# Edits to a Nanobody Against a Probable Inosine/Xanthosine Triphosphatase

An arginine in a surface loop is the most distinctive feature of this site. It is long, positively charged and able to both hydrogen bond and lie against aromatic rings. Around it are greasy isoleucine and valine side chains, a threonine with an exposed backbone, and two lysines. The target is a probable inosine/xanthosine triphosphatase from Methanobacteriales, and the binder is a nanobody of 112 residues.

Target sequence: MRVKVGSQNPVKIKAAKNVLEKIYKKVEVKGVKVDPGVPDQPIGLEQTIKGAINRAQRAYKDCDLSIGIESGLLEAPHTLTGYIDLQWCATYNGKTTTLGVSAGFEYPPKVIKKVLEEGKEVGDIMDKITGIKNLGEKTGAIAVLTRGLLDRTENTEQCILMAMIPYLNPKLYKLR

Starting binder sequence: EVQLVESGGGLVQAGGSLRLSCVASGITYPLYFMAWYRQPPGNERDWVATIVGDDTGYADSVKGRFTVSRDNAKNTLYLQMNSLEPEDTATYYCWDFYEEIWGQGTLVTVSS

Here is the predicted structure of the unmutated complex.
């Protein structure tokens, strides 16, 4: 089974391989660079989900399945900061799109403030805080904030697996 | 109460090596995100090295010469300093991200 991921981020590629190898016997996963067609720091479901769908569709070439993953901030009442970070995964098989989402979390208030007031993306803020370049291609902010209890690869696997649920149950979800 | 205590500083000739230690006490979680800073005489504290889990980062001035590491069984952060230069003369501090605390520092003097 040939799979394209609409990103060259090694965490997203590794997460896709880890999940899909549990479902299919032979899996080849390749990352491709695509334009998500949304802001660098998506805010709200529309921007975030559109980015994930665009990445999947624009990566669909010479493959059986494509995957797009986009993180964004969702406004959420009764939170400390007003925002939950979520990773959305879209799959595309040439006809049908399916979606899934990871567990979500709040960034520290100082991080959210910089996003809203300075227009910075959370990844750049976390790189500056840690002094580690491209942290989002490594253990990620979630590992920092959980003290290593969960890393970005594991969180990304969640949204991919959730998006794959209809493929595990094609009759229940009426996938042909 | 969380406390950080640095040790291993001293006088060393240029080209020499030192290993600094920072022992953390009162920690209820494993060491995950910690850093080394240094304050040259009469100057501000400068970032030297960071460790976050298995990931490390270094200031350009120390890359290839210094190595940060951690031993969670001993609650200890290390800084291996090789090929020391007089410009490395400073008080070295460890810093814990989560508690936002500093150690008292250990003086490193590198002579010509």
């Amino acid at each position: 089974m040939r799979v394209k991921v609409g990103s060259q981020n090694p965490v997203k590629i590794k997460a896709a391989k880890n999940v899909l190898e549990k479902i299919y016997k032979k899996v080849e996963v390749k990352g491709v660079k695509v334009d998500p067609g949304v802001p660098d720091q998506p805010i709200g479901l529309e921007q975030t989900i559109k980015g994930a769908i665009n990445r999947a569709q624009r990566a669909y070439k010479d493959c059986d399945l494509s995957i797009g993953i986009e993180s964004g901030l969702l406004e959420a009442p009764h939170t400390l900061t007003g925002y939950i970070d979520l990773q959305w995964c879209a799959t595309y098989n040439g006809k049908t799109t399916t979606l899934g989402v990871s567990a979500g979390f709040e960034y520290p208030p100082k991080v959210i403030k910089k996003v809203l007031e300075e227009g910075k993306e959370v990844g750049d803020i976390m790189d500056k805080i840690t002094g580690i370049k491209n942290l989002g291609e490594k253990t990620g902010a979630i590992a920092v904030l959980t003290r290593g209890l969960l890393d970005r690869t594991e969180n990304t696997e969640q949204c991919i697996l959730m998006a794959m649920i209809p493929y595990l149950n094609p009759k229940l979800y009426k996938l042909r | 109460e969380v406390q950080l205590v640095e040790s291993g500083g001293g006088l060393v000739q240029a080209g020499g090596s030192l290993r600094l230690s920072c022992v953390a006490s009162g920690i209820t979680y494993p060491l995950y995100f910690m850093a080394w800073y240094r304050q040259p005489p009469g100057n501000e504290r400068d970032w030297v090295a960071t460790i976050v889990g298995d990931d490390t980062g270094y200031a350009d001035s120390v890359k290839g010469r210094f190595t940060v590491s951690r031993d969670n069984a001993k609650n200890t952060l290390y800084l291996q300093m090789n090929s020391l230069e007089p410009e490395d003369t400073a008080t070295y501090y460890c810093w814990d991200f989560y508690e936002e605390i500093w150690g008292q520092g250990t003086l490193v003097t590198v002579s010509s």

Residues are numbered sequentially along each chain shown, not by an antibody scheme. All structures were modelled, and each effect was inferred by comparing how a structure prediction model rated the interfaces; nothing was measured.

In the starting model, the arginine, target R147, met binder residues Y29 and Y32 of CDR1 and Y98 of CDR3. Binder F33 (CDR1) and F97 (CDR3) covered target I129 and V144, while T50, V52 and D55 of CDR2 faced target T130, I132 and K138. Each design below was compared with the incumbent, the best binder so far, which at first was the starting one.

## 1. Y98F

Consequence of Y98F: binding was predicted to weaken, and the incumbent stayed. Y98, in CDR3, had used its side chain to hydrogen bond to the backbone of target V144 while resting against R147. The model could not place F98 with confidence. Phenylalanine has no hydroxyl, so loss of that hydrogen bond probably explains the decline.

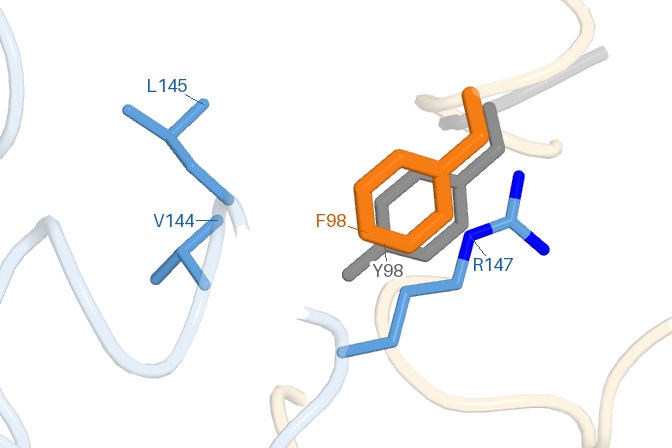
Close-up of Y98F, with the old side chain in gray, the new one in orange and target residues V144, L145 and R147 in blue. Only one of the repeated predictions is pictured each time, with dashes for its possible hydrogen bonds; the text follows the consensus of the predictions, so the two can differ.

## 2. T56N

As long as T56N was included, the binder was predicted to track the incumbent closely, so the edit was not kept. Residue 56, in CDR2, made only marginal contact with target I132, as threonine and as asparagine alike. Elsewhere, binder D55 gained a hydrogen bond to target T139 while Y32 lost its own to the same residue. One polar contact appears to have replaced another, in keeping with the level result.

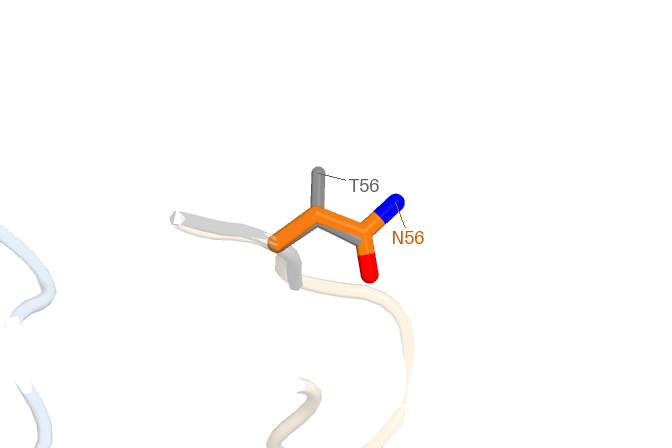
Close-up of T56N, where no target residue is close enough to be drawn.

## 3. G57A with Y98F

Flag on G57A with Y98F: a large affinity loss was predicted, and neither edit was kept. G57, in CDR2, had lightly contacted target G131 and I132, whereas A57 had no reliable placement. F98 was again poorly placed, without the tyrosine's hydrogen bond to the V144 backbone. Y98F alone had cost less against this same incumbent, so A57 probably added to the harm, perhaps because even a methyl group was too large there. G57A was never tried alone.

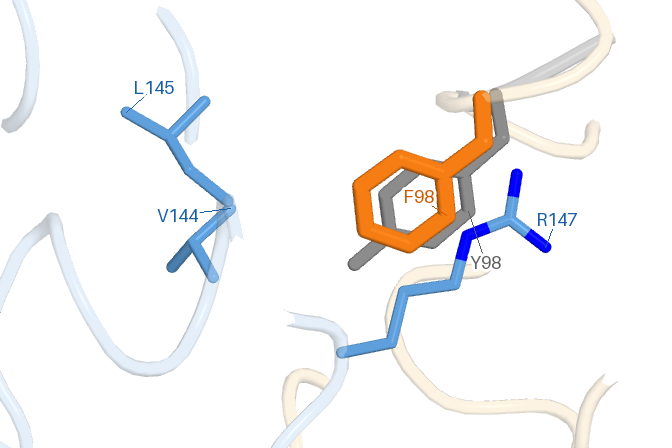
Close-up of Y98F in the design that also carried G57A, with target residues V144, L145 and R147.

## 4. F33Y

F33Y yielded a binder predicted to grip the target just as firmly as the incumbent, which stayed in place. F33, in CDR1, had covered target I129, T130 and V144. Y33 gave up I129 and V144, but reached I132 and hydrogen bonded through its side chain to the T130 backbone. Binder F97 also gained contact with T130. Against that, T50 lost its hydrogen bond to the same backbone, V52 lost contact with T130, and W47 lost contact with G131. The added polar group probably paid for itself only by displacing other contacts.

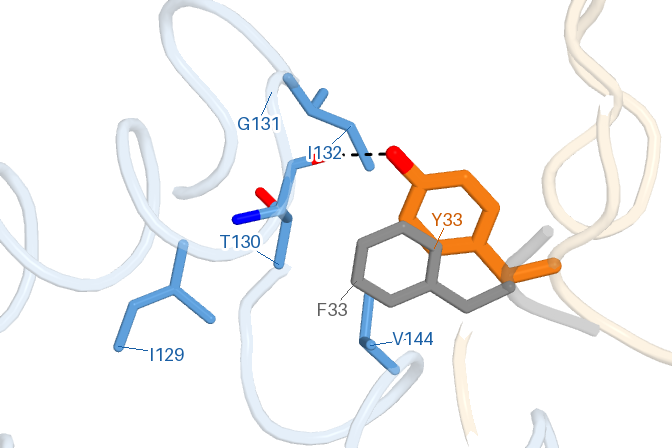
Close-up of F33Y, with target residues I129, T130, G131, I132 and V144.

## 5. D55L

Consequence of D55L: binding was predicted to strengthen, and L55 was carried forward. D55, in CDR2, had lain against target K138, an apparently suitable charge pairing, though no salt bridge was modelled. L55 kept K138 and added I132, while binder Y32 lost its hydrogen bond to target T139. The likely reason is that a greasy side chain suited I132 and could still lie along the carbon chain of the lysine.

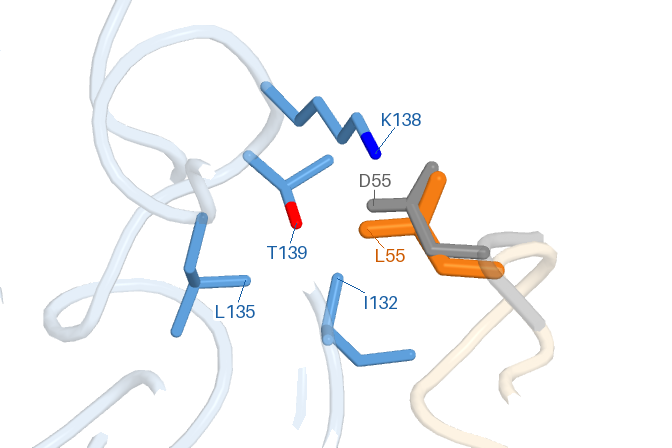
Close-up of D55L, with target residues I132, L135, K138 and T139.

## 6. F33M

As long as F33M was included, the binder was expected to outbind the incumbent, and M33 joined L55 in the new one. This CDR1 position kept the same three partners, target I129, T130 and V144. The one listed gain lay elsewhere, a hydrogen bond from the backbone of binder Y29 to R147. Methionine is greasy and flexible, which fits this pocket, but the unchanged contacts at residue 33 do not themselves explain the gain.

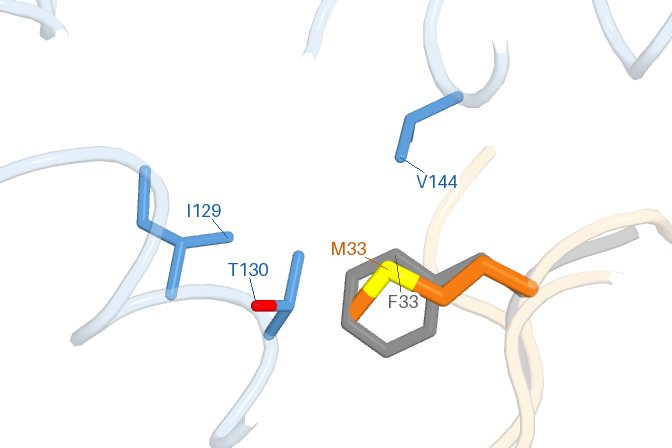
Close-up of F33M, with target residues I129, T130 and V144.

## 7. T50S

Flag on T50S: an affinity gain was predicted, and S50 was carried forward with L55 and M33. T50, in CDR2, had hydrogen bonded through its side chain to the T130 backbone and also rested against that residue. S50 kept the hydrogen bond but not the broader contact, while neighboring V52 gained contact with target I132. Serine is smaller by one methyl group, which may have let the loop settle closer without losing the key polar contact.

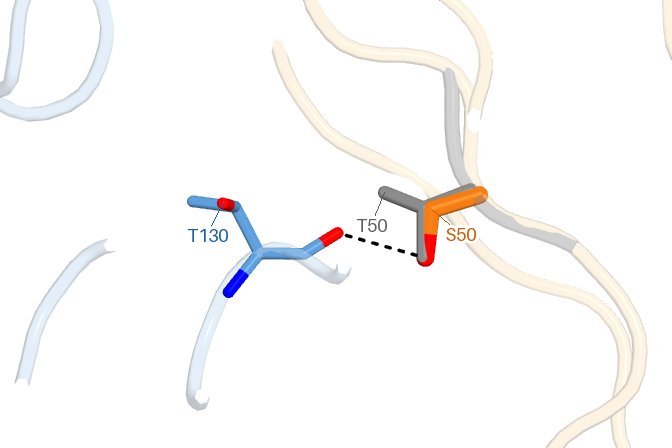
Close-up of T50S, with target residue T130.

## 8. Y29R with L55K

Y29R with L55K yielded a binder predicted to grip the target far less firmly than the incumbent, and neither edit was kept. In CDR1, R29 still lay against target R147, but the backbone hydrogen bond made by Y29 was gone. In CDR2, K55 kept only slight contact with I132 and K138, both of which L55 had covered. Each edit set a positive charge near a positive target residue, so repulsion is a plausible cause. The two were not separated, and their shares of the loss are unknown.

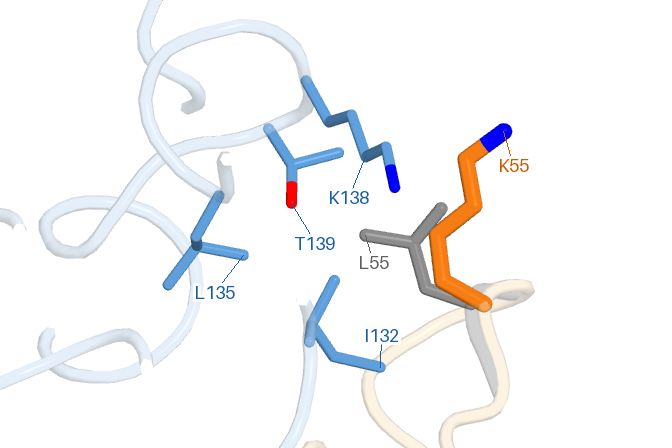
Close-up of L55K in the design that also carried Y29R, with target residues I132, L135, K138 and T139.

## 9. L55S

Consequence of L55S: binding was predicted to weaken, and L55 stayed. S55 still touched target I132 but lost K138. Binder Y32 regained a hydrogen bond to target T139, which evidently did not compensate. Serine is small and polar, so it probably covered too little of this greasy patch. No charge was introduced here, which suggests that losing leucine was costly in itself.

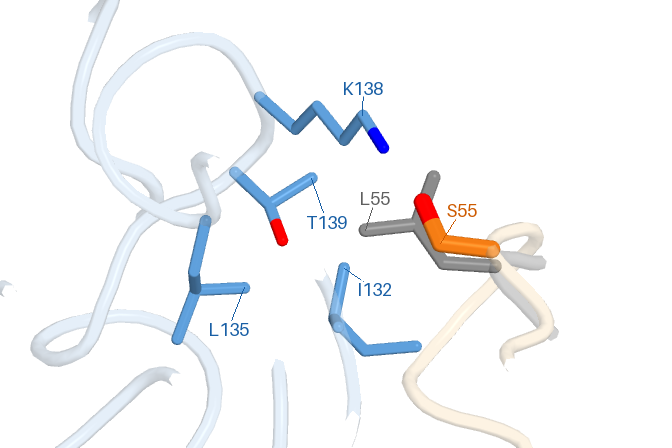
Close-up of L55S, with target residues I132, L135, K138 and T139.

## 10. L31F

As long as L31F was included, the binder was predicted to track the incumbent closely, and the edit was not kept. L31, in CDR1, had made only glancing contact with target R147, and F31 made none that was steady. The backbone hydrogen bonds from binder Y29 and P30 to R147 also disappeared. Those losses would suggest a decline, so the contacts do not explain the level result.

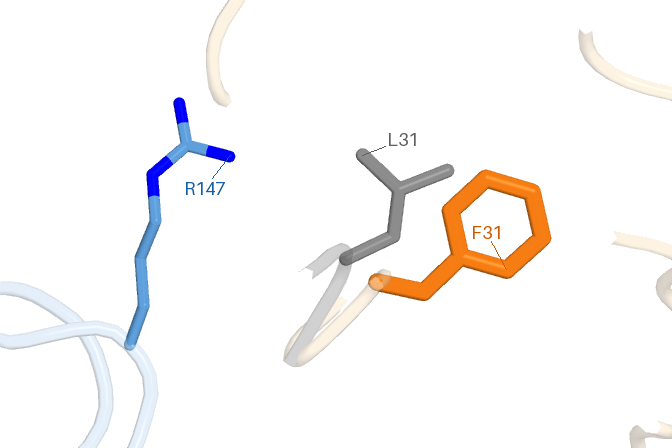
Close-up of L31F, with target residue R147.

## 11. F97N

Flag on F97N: an affinity loss was predicted, and F97 stayed. In CDR3, F97 had covered target I129 and V144, but N97 only grazed I129. Charged contacts shifted too: binder E99 gained a salt bridge with R147, while E100 lost one with K110. The Y29 backbone hydrogen bond to R147 was also lost. A polar side chain facing two greasy residues is the likeliest problem.

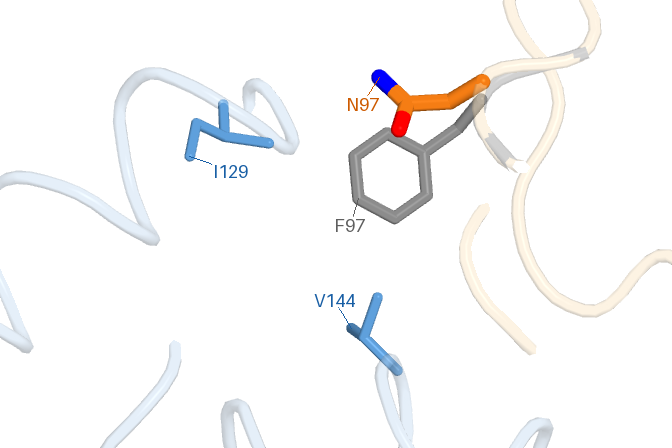
Close-up of F97N, with target residues I129 and V144.

## 12. F97I

F97I yielded a binder predicted to grip the target less firmly than the incumbent, which stayed. I97 held on to target I129 but lost V144, and binder V52 lost contact with T130. Binder K63 also moved away from target K133, a change that should have eased repulsion if it did anything. Isoleucine is as greasy as the site could ask for, so the smaller size and missing ring probably mattered.

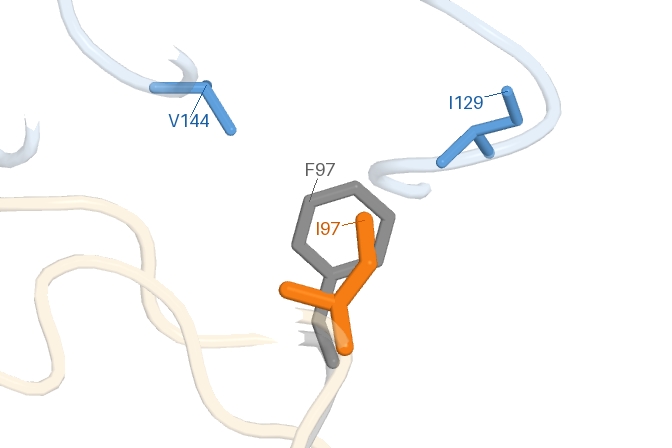
Close-up of F97I, with target residues I129 and V144.

## 13. M33W

Consequence of M33W: binding was predicted to weaken greatly, and M33 stayed. W33 still reached target I129, T130 and V144. The losses were around it: F97 came away from I129, V52 from T130, and the Y29 backbone hydrogen bond to R147 vanished. Tryptophan is the bulkiest side chain, and it probably crowded its neighbors out of their places.

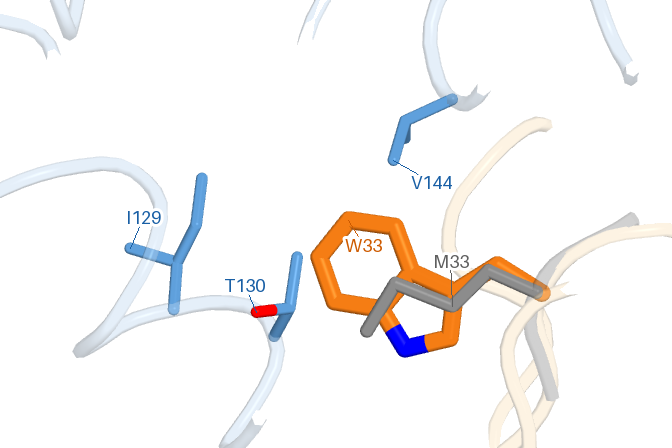
Close-up of M33W, with target residues I129, T130 and V144.

## 14. Y32V

As long as Y32V was included, the binder was predicted to underperform the incumbent, and Y32 stayed. In CDR1, Y32 had spanned target A143, V144, R147 and G148, whereas V32 kept only R147. Binder M33 also lost V144. Valine is small and has no ring, so it probably could not cover the same surface.

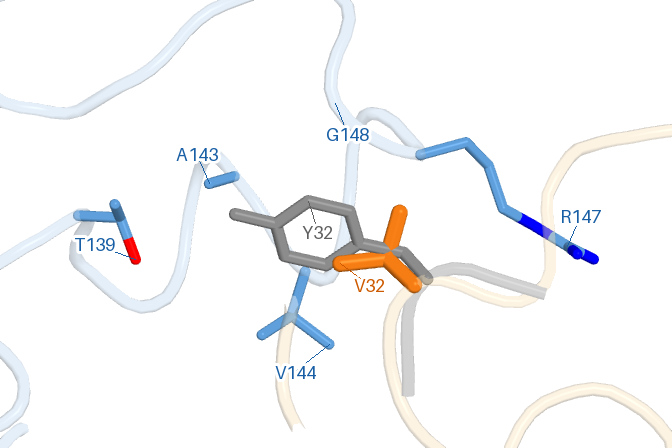
Close-up of Y32V, with target residues T139, A143, V144, R147 and G148.

## 15. M33F with E99D

Flag on M33F with E99D: an affinity gain was predicted, and both edits were carried forward. F33 restored the starting residue in CDR1 and met the same target residues as M33: I129, T130 and V144. In CDR3, E99 had only brushed R147, and D99 had no steady partner. The contacts do not explain the gain, and since the edits were made together, neither can be credited.

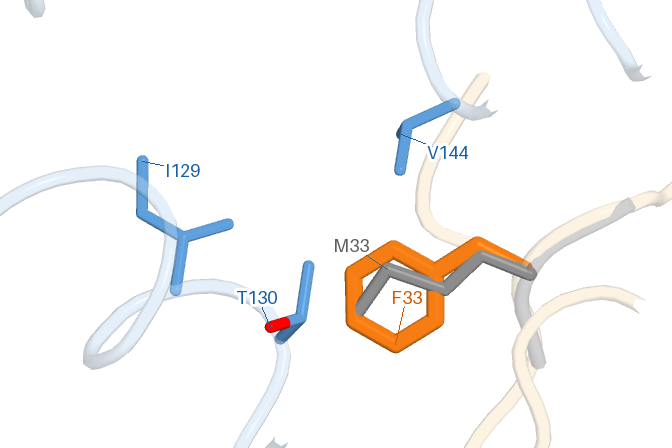
Close-up of M33F in the design that also carried E99D, with target residues I129, T130 and V144.

## The final binder

This last design was the best overall, and was predicted to bind far better than the starting one. It differed from the start by T50S, D55L and E99D.

Final binder sequence: EVQLVESGGGLVQAGGSLRLSCVASGITYPLYFMAWYRQPPGNERDWVASIVGDLTGYADSVKGRFTVSRDNAKNTLYLQMNSLEPEDTATYYCWDFYDEIWGQGTLVTVSS

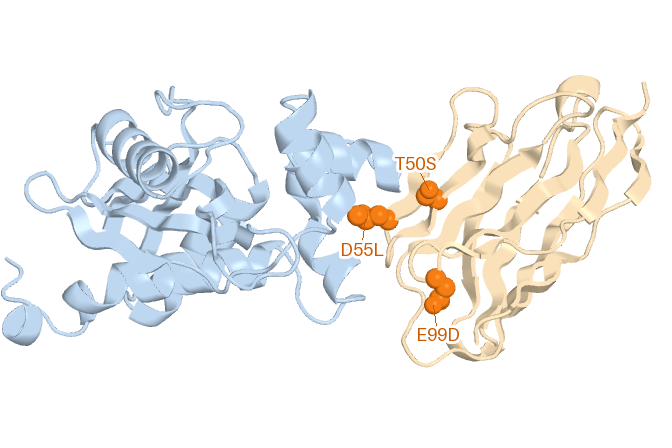
The whole final complex, with the target in pale blue, the binder in pale orange and the side chains that differ from the start as orange spheres.

## What this target wants from a binder

The predictions favor aromatic side chains at three positions. Y98 should keep its hydroxyl for the V144 backbone, F97 should stay large and greasy over I129 and V144, and Y32 should stay broad enough to span A143 to G148. Position 33 wants a greasy side chain of moderate size: phenylalanine and methionine both served, tyrosine was neutral, and tryptophan was much too large.

In CDR2, position 50 favors a small hydroxyl side chain facing the T130 backbone, with serine ahead of threonine. Position 55 favors leucine against I132 and K138, ahead of aspartate and serine. Positions 31 and 56 seemed tolerant in the single edits tried.

The predictions advise against adding positive charge near K138 and R147, though lysine at 55 and arginine at 29 were tried only together. They also favor leaving G57 alone, with the caution that alanine there was tested only beside Y98F. The value of aspartate at 99 remains unresolved.